# Mutations in a nanobody designed against a CARD-containing speck protein

The target is apoptosis-associated speck-like protein containing a CARD, from Clupeoidei (possibly a single domain of it).

Target sequence: MAVNSLDLLFRTLDDLESEDLKRFRTYLFDSEGNMEGFEPIPKGKLEDSDATDVASKMKEAYGGEGSVKMTLTILRKMNLNNLADKLERDAAESGKREGETVTHSTHAHV

Starting nanobody, numbered sequentially like the target: DVQLQASGGGSVQAGGSLRLSCVASQNILDEALLGWYRQVPGSQRERVALISPVTLRYAGSVEGRFTISRDNAKNSIYLQMNNLKPEDSAVYYCRATLDRGYWGQGTQVTVSS

Here is the predicted structure of the unmutated complex.
């Protein structure tokens, strides 16, 4: 299953409750959440943005890999470690392309 | 530039069905996050449904009634809208999200009581 960075970002951000998405957007425009070399996204660009808009704007600003790294950083600062762990797993799966589909009785029928 | 052409809108009575189509000018369905949004005048656009090869999401207000689908061979996505209600009346837009967002022109859906 090939999952691009935009899809990974969207799925992660869409799982946030609206209060958490609001906090996430604050980290994006506030300099305290910055990683080295990543500039904040202006607040005006993030106003009323939903998960799709935020994902697109992050990809535009930071590129695919940068967006995933920035999202992980923010989620861990927000203490949303379960979501951060899931994003890390999903990103690793995307890079590997799955050999390990037989863990459950999925349809493996492959 | 990606161009999106939406069609299939129209007027129906409450309880009716419509199917919207959106065709993209380029082969983007495997790369893009694609979806349908709707807007009533004076309001912000609201997301209705999104699809990618691995993602499928619906707004809570349409879940169970609307189905988004894709057809890579035709560079198209669709929105099957069943059990329509007056509150579903809006202009429906398709959107493709890649490096930026690309919007179709929209197609009007009007649901009468």
């Amino acid at each position: 299953m090939a999952v691009n960075s935009l899809d990974l970002l969207f799925r992660t951000l869409d799982d946030l409750e609206s209060e958490d998405l609001k906090r996430f957007r604050t980290y994006l425009f506030d300099s305290e959440g910055n990683m080295e070399g990543f500039e904040p996204i202006p607040k005006g660009k993030l106003e009323d943005s939903d998960a799709t808009d935020v994902a697109s704007k992050m990809k535009e600003a930071y590129g695919g890999e940068g967006s995933v790294k920035m999202t992980l950083t923010i989620l861990r600062k927000m203490n949303l470690n379960n979501l951060a762990d899931k994003l890390e797993r999903d990103a690793a799966e995307s890079g590997k392309r799955e050999g390990e589909t037989v863990t459950h009785s999925t349809h493996a029928h492959v | 530039d990606v161009q999106l052409q939406a069609s299939g809108g129209g007027s129906v009575q409450a309880g009716g069905s419509l199917r919207l189509s959106c065709v993209a000018s380029q082969n983007i369905l495997d790369e893009a996050l694609l979806g349908w949004y709707r807007q009533v005048p004076g309001s912000q656009r609201e997301r209705v449904a999104l699809i990618s090869p691995v993602t499928l999401r619906y707004a809570g207000s349409v879940e169970g009634r609307f189905t988004i689908s894709r057809d890579n061979a035709k560079n198209s996505i669709y929105l099957q809208m069943n059990n329509l209600k007056p509150e579903d009346s809006a202009v429906y837009y398709c959107r493709a999200t890649l490096d930026r967002g690309y919007w179709g022109q929209g197609t009007q859906v009007t649901v009468s009581s």

All structures and binding effects described here are predicted by computation, and none is measured in a laboratory.

1. Aspartate in place of Arg57, in the nanobody's CDR2, is predicted to be strongly deleterious relative to the starting design, which serves as the template until a mutant improves on it. Arg57 lies against the target's Phe10 and forms salt bridges with its Asp14 and Asp15. The mutant has no reliable docked position, probably because it removes those bridges and brings a negative charge to an acidic patch.

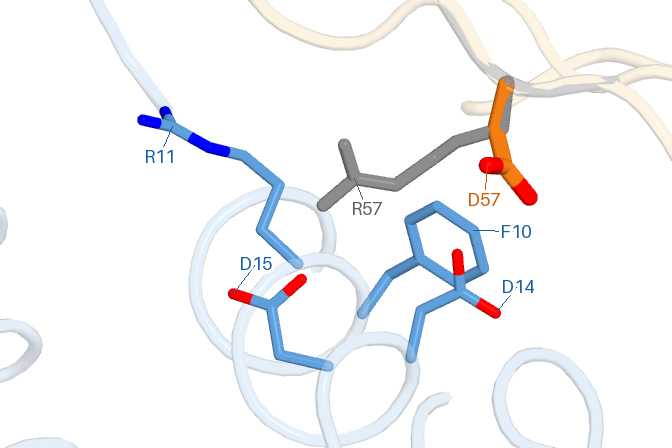
Aspartate in place of Arg57, overlaid on the template's pose near target Phe10, Asp14 and Asp15, with the old side chain gray, the new one orange and target residues blue. Each close-up shows one of several predicted models, with close polar atoms joined by dashes; some don't hold up in repeat predictions, and the text doesn't count them.

2. Tyrosine in place of Leu33, in CDR1, is expected to hurt badly. The leucine makes nonpolar contact with Leu6 and Phe10 on a target helix, whereas the tyrosine mutant cannot be placed with confidence. A rigid ring tipped with a hydroxyl may be too large for the space that leucine fills.

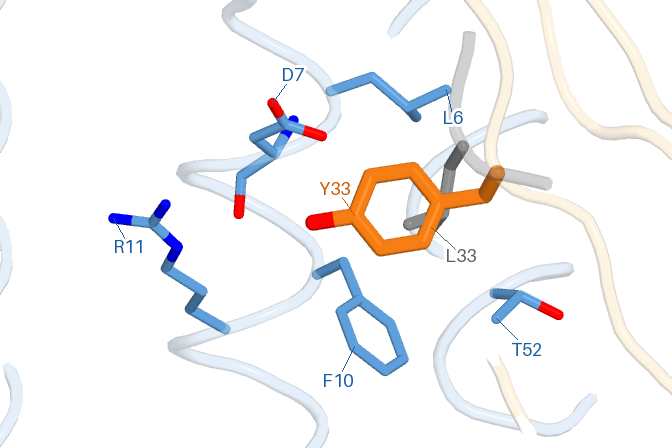
Tyrosine in place of Leu33, with target Leu6, Asp7, Phe10, Arg11 and Thr52.

3. Proline in place of Arg57 ranks far lower than the template. No dependable complex emerges. Proline has neither the charge nor the reach to pair with the target's Asp14 and Asp15, and its ring may also strain the backbone. Even without an added negative charge, giving up the arginine appears costly.

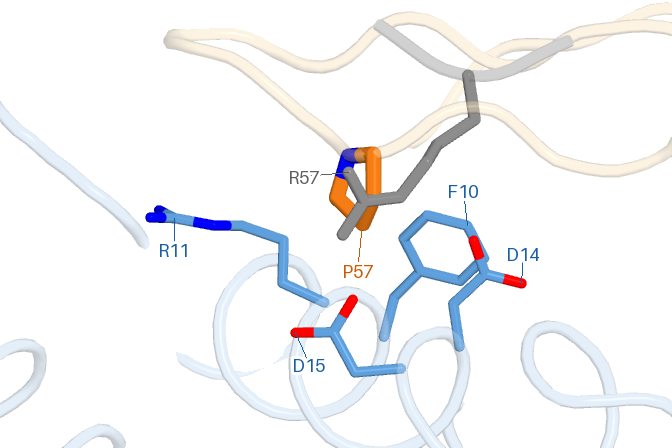
Proline in place of Arg57, overlaid on the template's pose beside target Phe10, Asp14 and Asp15.

4. Phenylalanine in place of Leu98, in CDR3, is predicted to be neutral, and the template is kept. The leucine only grazes the target's Leu6, Ser56 and Lys59. The phenylalanine hydrogen-bonds to Ser56, but through its backbone, so the larger ring finds no evident use. Elsewhere, the nanobody's Arg95 gains a salt bridge to target Asp50, while its Arg57 loses contact with Phe10.

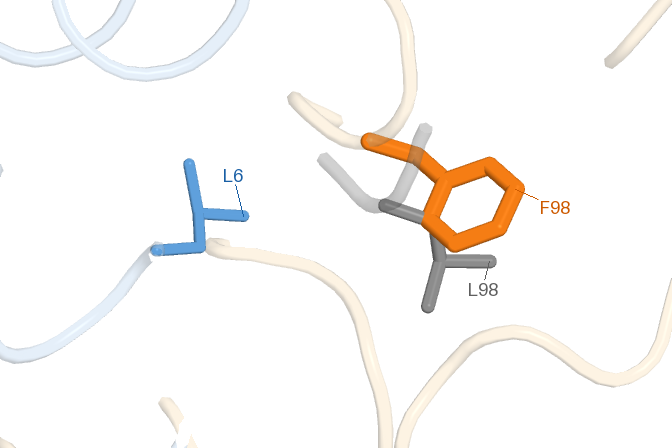
Phenylalanine in place of Leu98, with target Leu6.

5. Isoleucine in place of Ser52, in CDR2, comes out far behind in the prediction. The serine donates a hydrogen bond to the target's Asp7, and with isoleucine the binding arrangement becomes uncertain. The mutation both removes a hydroxyl and adds branched bulk. Crowding is a plausible cause, since the loop lies close against the helix here.

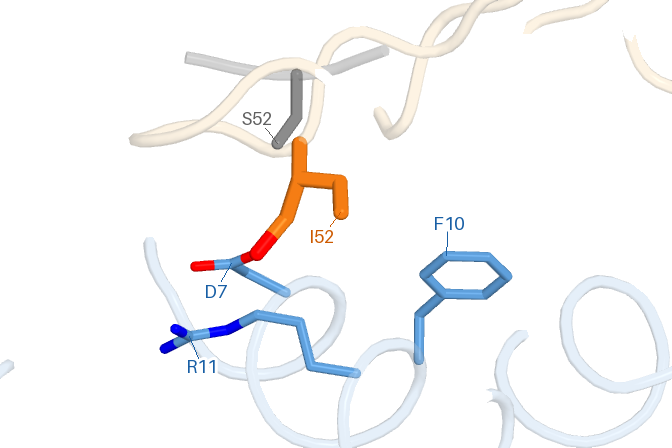
Isoleucine in place of Ser52, with target Asp7, Phe10 and Arg11.

6. Serine in place of Arg57 is predicted to be highly deleterious. The nanobody again lacks a well-defined position on the target. Serine is polar and easy to accommodate, but it is uncharged and short, which suggests that polarity alone cannot substitute for salt bridges to the target's Asp14 and Asp15.

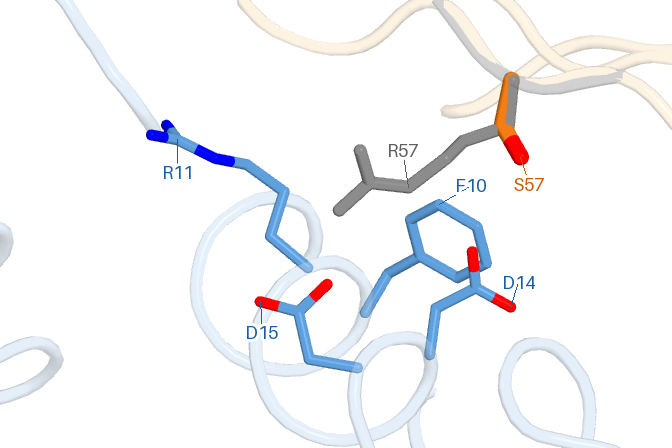
Serine in place of Arg57, overlaid on the template's pose with target Phe10, Asp14 and Asp15.

7. Arginine in place of Thr55, in CDR2, ranks much lower. Threonine suits a mixed surface, hydrogen-bonding to the target's Asp7 while resting against its Phe10. The mutant yields no trustworthy complex. Although acidic residues are near, a long cation probably cannot reproduce this close fit, and it may be repelled by the target's Arg11.

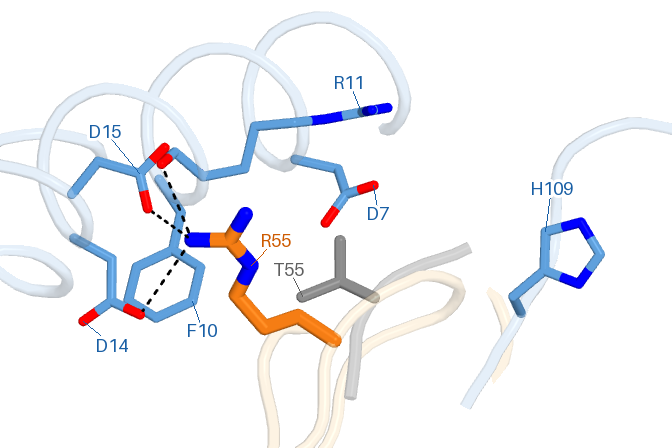
Arginine in place of Thr55, with target residues including Asp7, Phe10, Arg11, Asp14 and Asp15.

8. Lysine in place of Thr55 is expected to hurt severely. It too leaves the docking unresolved. Lysine is slimmer than arginine, yet it likewise carries its charge far from the backbone. Together these mutants suggest that the target's Asp7 and Phe10 are better served by a compact side chain with both polar and nonpolar parts.

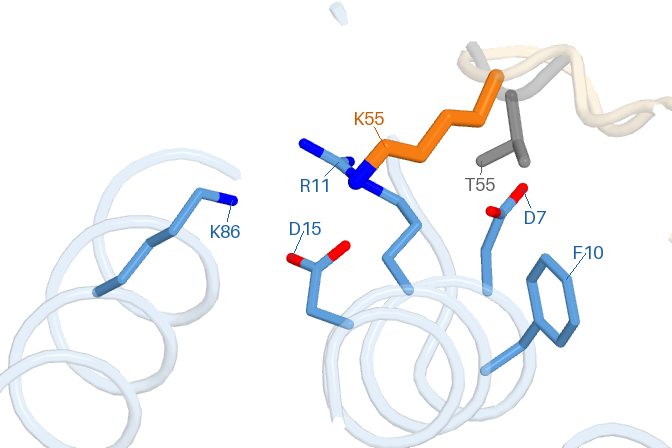
Lysine in place of Thr55, overlaid on the template's pose near target Asp7, Phe10 and Arg11.

9. Glutamate in place of Leu33 comes out far behind in the prediction. The leucine's packing on target Leu6 and Phe10 gives way to an uncertain pose. Burying a carboxylate against these residues would cost it its surrounding water, and the target's nearby Asp7 could add repulsion. Polarity, as well as size, seems to matter here.

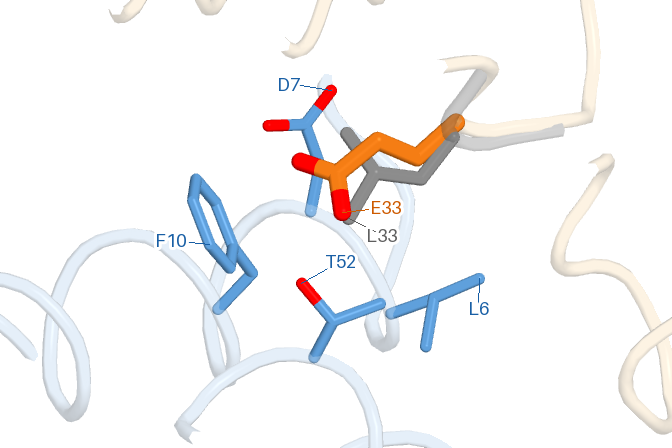
Glutamate in place of Leu33, overlaid on the template's pose with target Leu6, Asp7, Phe10 and Thr52.

10. Serine in place of Pro53, in CDR2, is predicted to be beneficial, and this mutant becomes the template. The proline has no persistent contact, and the serine only brushes target Asp7. The gains lie in CDR3, where Arg95 hydrogen-bonds to target Thr52 and the backbones of Leu98 and Arg100 bond to target Ser56. The nanobody's Arg57 loses its packing on Phe10. Local contacts do not explain the improvement, but removing proline may let the nanobody settle differently.

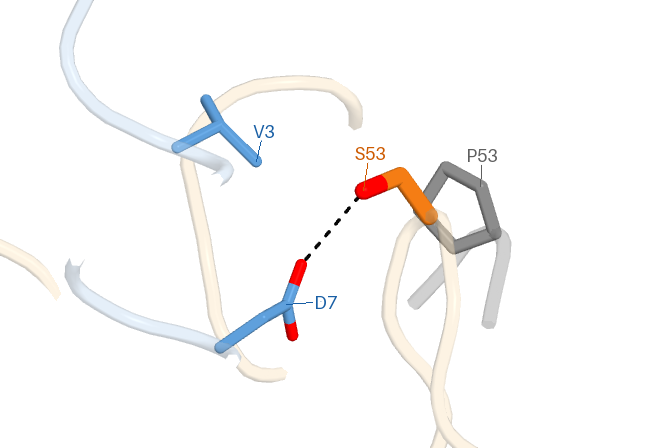
Serine in place of Pro53, with target Val3 and Asp7.

11. Serine in place of Gly101, in CDR3, comes out far ahead in the prediction and joins Ser53 in the template. Glycine makes no lasting contact, whereas serine hydrogen-bonds to Asp53 on a second target helix. A small hydroxyl group suits this carboxylate, and serine may also steady the loop. The nanobody's Arg57 now packs against target Asp14, and its Arg95 exchanges the hydrogen bond to Thr52 for packing.

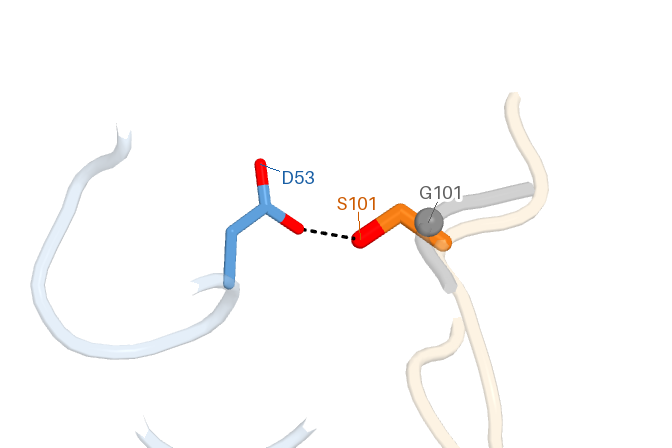
Serine in place of Gly101, with target Asp53.

12. Asparagine in place of Arg57 ranks far below the updated template. The arginine lies along target Asp14 and pairs with both Asp14 and Asp15, and without it no convincing pose is found. An amide can donate hydrogen bonds, but it is neutral and much shorter. The improvements elsewhere apparently do not make the salt bridges dispensable.

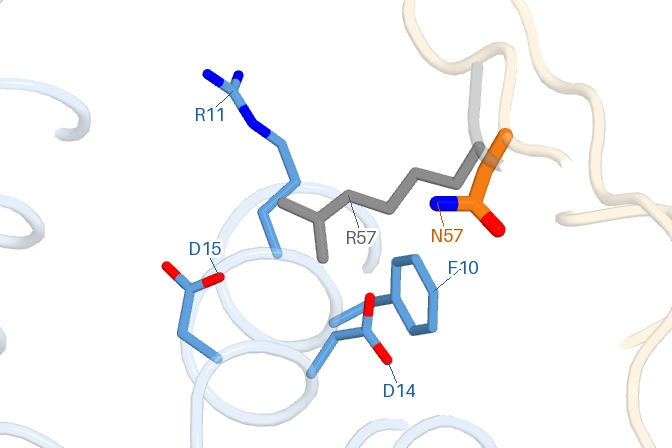
Asparagine in place of Arg57, with target Phe10, Arg11, Asp14 and Asp15.

13. Glycine in place of Ser52 is predicted to be neutral, so the template retains serine. The side-chain hydrogen bond to target Asp7 disappears, and glycine scarcely reaches that residue. However, the backbones of the nanobody's Val54 and Thr55 now bond to Asp7, although Val54 stops packing on it. The main chain seems to compensate for the hydroxyl, which points to bulk as isoleucine's problem.

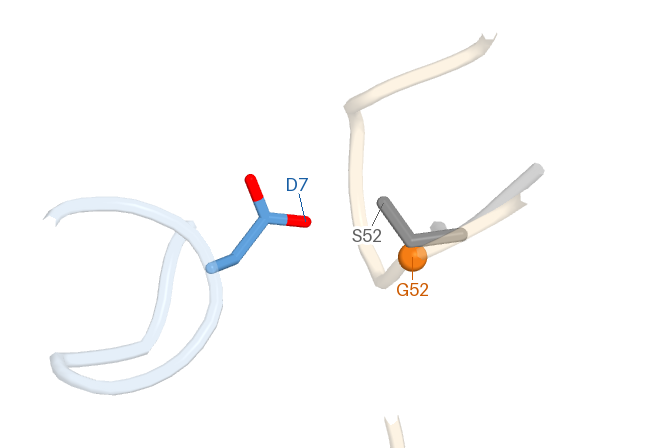
Glycine in place of Ser52, with target Asp7.

14. Valine in place of Arg57 is expected to hurt greatly. The short, nonpolar side chain makes no sustained contact with the target, so the bridges to Asp14 and Asp15 are gone. The nanobody's Leu33 also loses contact with target Asp7, and its Thr55 with target Arg11. The arginine may thus help hold neighboring residues against the helix.

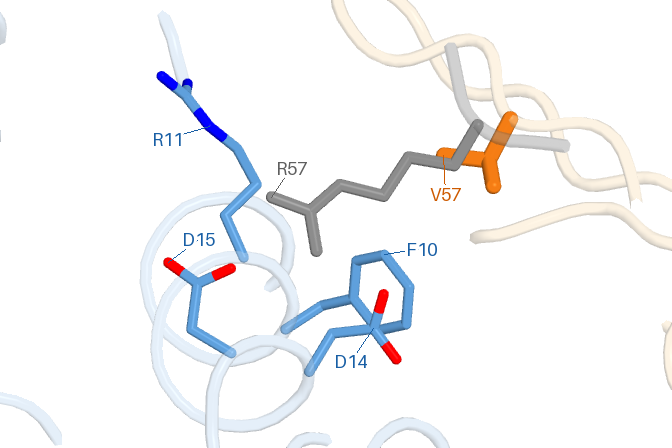
Valine in place of Arg57, with target Phe10, Arg11, Asp14 and Asp15.

15. Tryptophan in place of Leu50, in CDR2, is predicted to be strongly deleterious. Leucine packs against target Phe10, and tryptophan keeps that contact while also reaching target Thr52. The nanobody's Val54 gains contact with Arg11, but its Arg100 loses the backbone bond to Ser56. These changes do not readily explain so large a penalty, though the bulky ring may wedge the surfaces out of register.

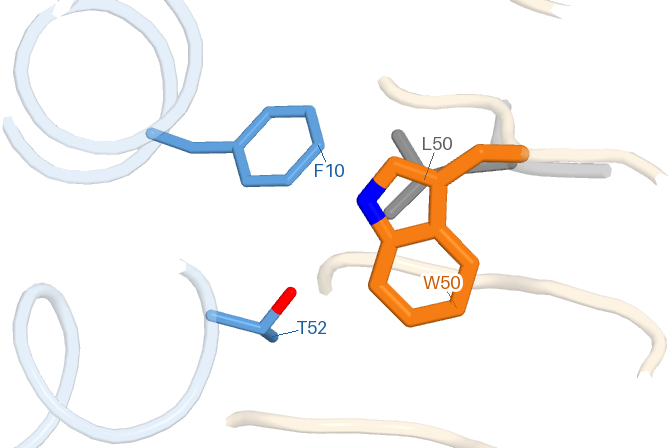
Tryptophan in place of Leu50, with target Phe10 and Thr52.

16. Tyrosine in place of Leu33, now on the template carrying Ser53 and Ser101, again ranks far lower. Here the leucine nestles among the target's Leu6, Asp7, Phe10 and Thr52, touching both helices. The mutant has no secure placement. The same result in two backgrounds supports the idea of a confined site with little room for a phenol ring.

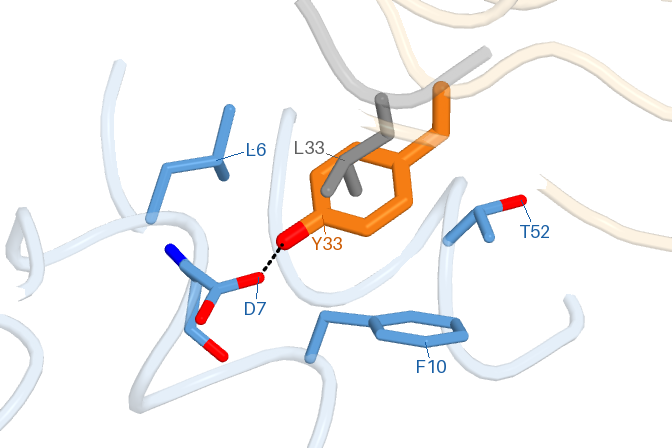
Tyrosine in place of Leu33, with target Leu6, Asp7, Phe10 and Thr52.

17. Isoleucine in place of Ser101 comes out far behind in the prediction. Its side chain cannot hydrogen-bond to target Asp53, and the complex becomes ill-defined. Glycine also lacks that bond yet permits docking, so the further harm probably comes from setting a branched hydrocarbon beside the carboxylate or from distorting CDR3.

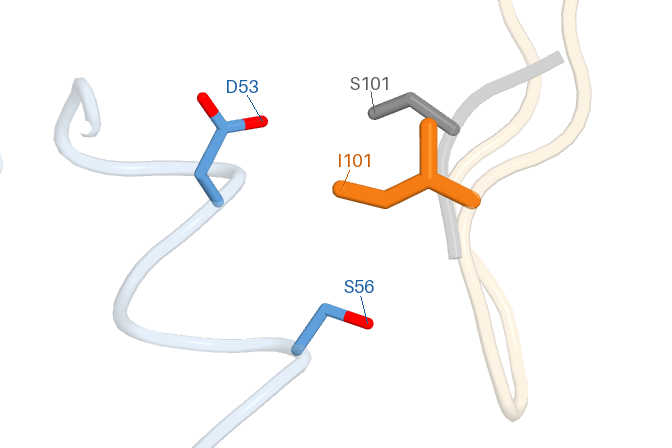
Isoleucine in place of Ser101, with target Asp53 and Ser56.

18. Alanine in place of Ser52 is expected to help, and it is carried into the template. Packing on target Asp7 replaces the serine's hydrogen bond, while the backbone of the nanobody's Val54 bonds to Asp7. Its Ser53 now rests on target Asn4 and bonds to that residue's backbone. Some packing is lost, by Leu33 and Val54 on Asp7 and by Thr55 on Arg11. A methyl group may fill space that glycine leaves empty, without isoleucine's crowding, and let the main chain approach the carboxylate.

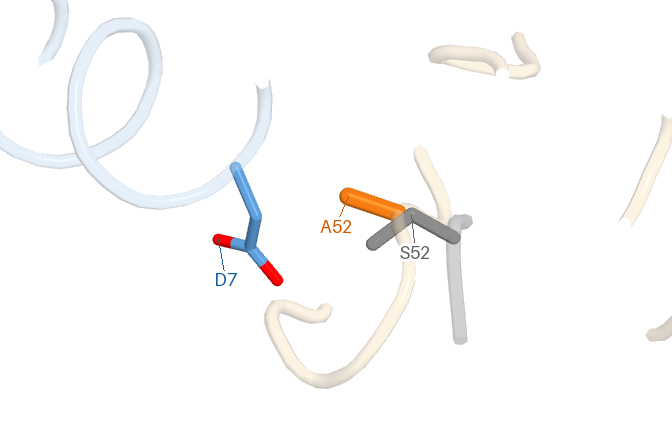
Alanine in place of Ser52, with target Asp7.

19. Histidine in place of Thr97, in CDR3, ranks lower and is not adopted. Threonine packs on target Thr52, while histidine adds a hydrogen bond to it and touches target Asp53. However, the nanobody's Arg95 loses its salt bridge to Asp50 and its packing on Thr52, and its Asp99 loses a backbone bond to Ser56. The larger ring seems to gain its contacts at its neighbors' expense.

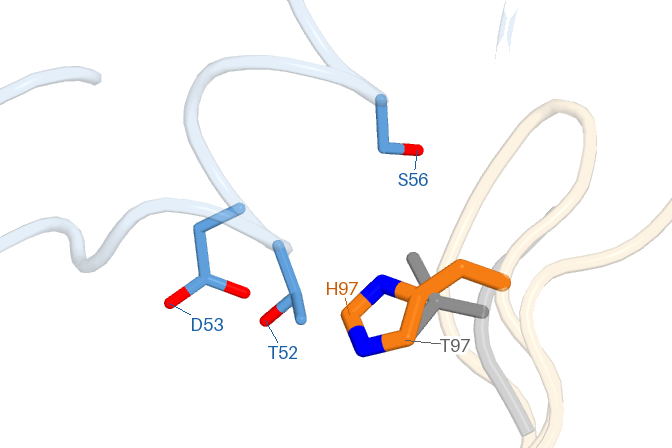
Histidine in place of Thr97, with target Thr52, Asp53 and Ser56.

The best design overall is mutant 18, with alanine in place of Ser52, serine in place of Pro53 and serine in place of Gly101. It ranks far higher than the starting nanobody, and its interface is predicted with confidence.

Final sequence: DVQLQASGGGSVQAGGSLRLSCVASQNILDEALLGWYRQVPGSQRERVALIASVTLRYAGSVEGRFTISRDNAKNSIYLQMNNLKPEDSAVYYCRATLDRSYWGQGTQVTVSS

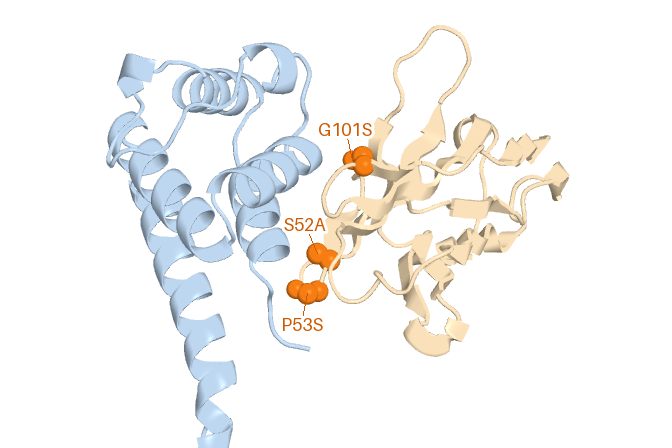
The whole final complex, with the target pale blue, the nanobody pale orange and the side chains that differ from the start as orange spheres.

Against this target, the predictions favor moderately sized nonpolar side chains around Phe10. The nanobody's Leu33 and Leu50 provide them, and tyrosine or glutamate at 33 and tryptophan at 50 are best avoided. The acidic patch beside Phe10 calls for a long, positively charged partner. The nanobody's Arg57 pairs with Asp14 and Asp15, supported by framework Arg47 at Asp14, and every replacement tried at 57, all shorter and none positive, is heavily penalized.

Around the target's Asp7, the predictions favor a compact CDR2 loop that offers hydrogen bonds from backbone and hydroxyl groups. Alanine does best at nanobody position 52, serine improves on proline at 53, and the Val54 backbone and Thr55 complete the arrangement. Branched bulk at 52 and long cations at 55 are disfavored.

On the target's other contact patch, the nanobody's Arg95 bridges to Asp50 and Asp53, its Ser101 bonds to Asp53, and the CDR3 backbone engages Ser56. Here the predictions favor a small hydrogen-bond donor over a hydrocarbon at 101, and threonine over histidine at 97. None of the larger hydrophobic or aromatic side chains tried brings a predicted gain, even where it adds contacts of its own.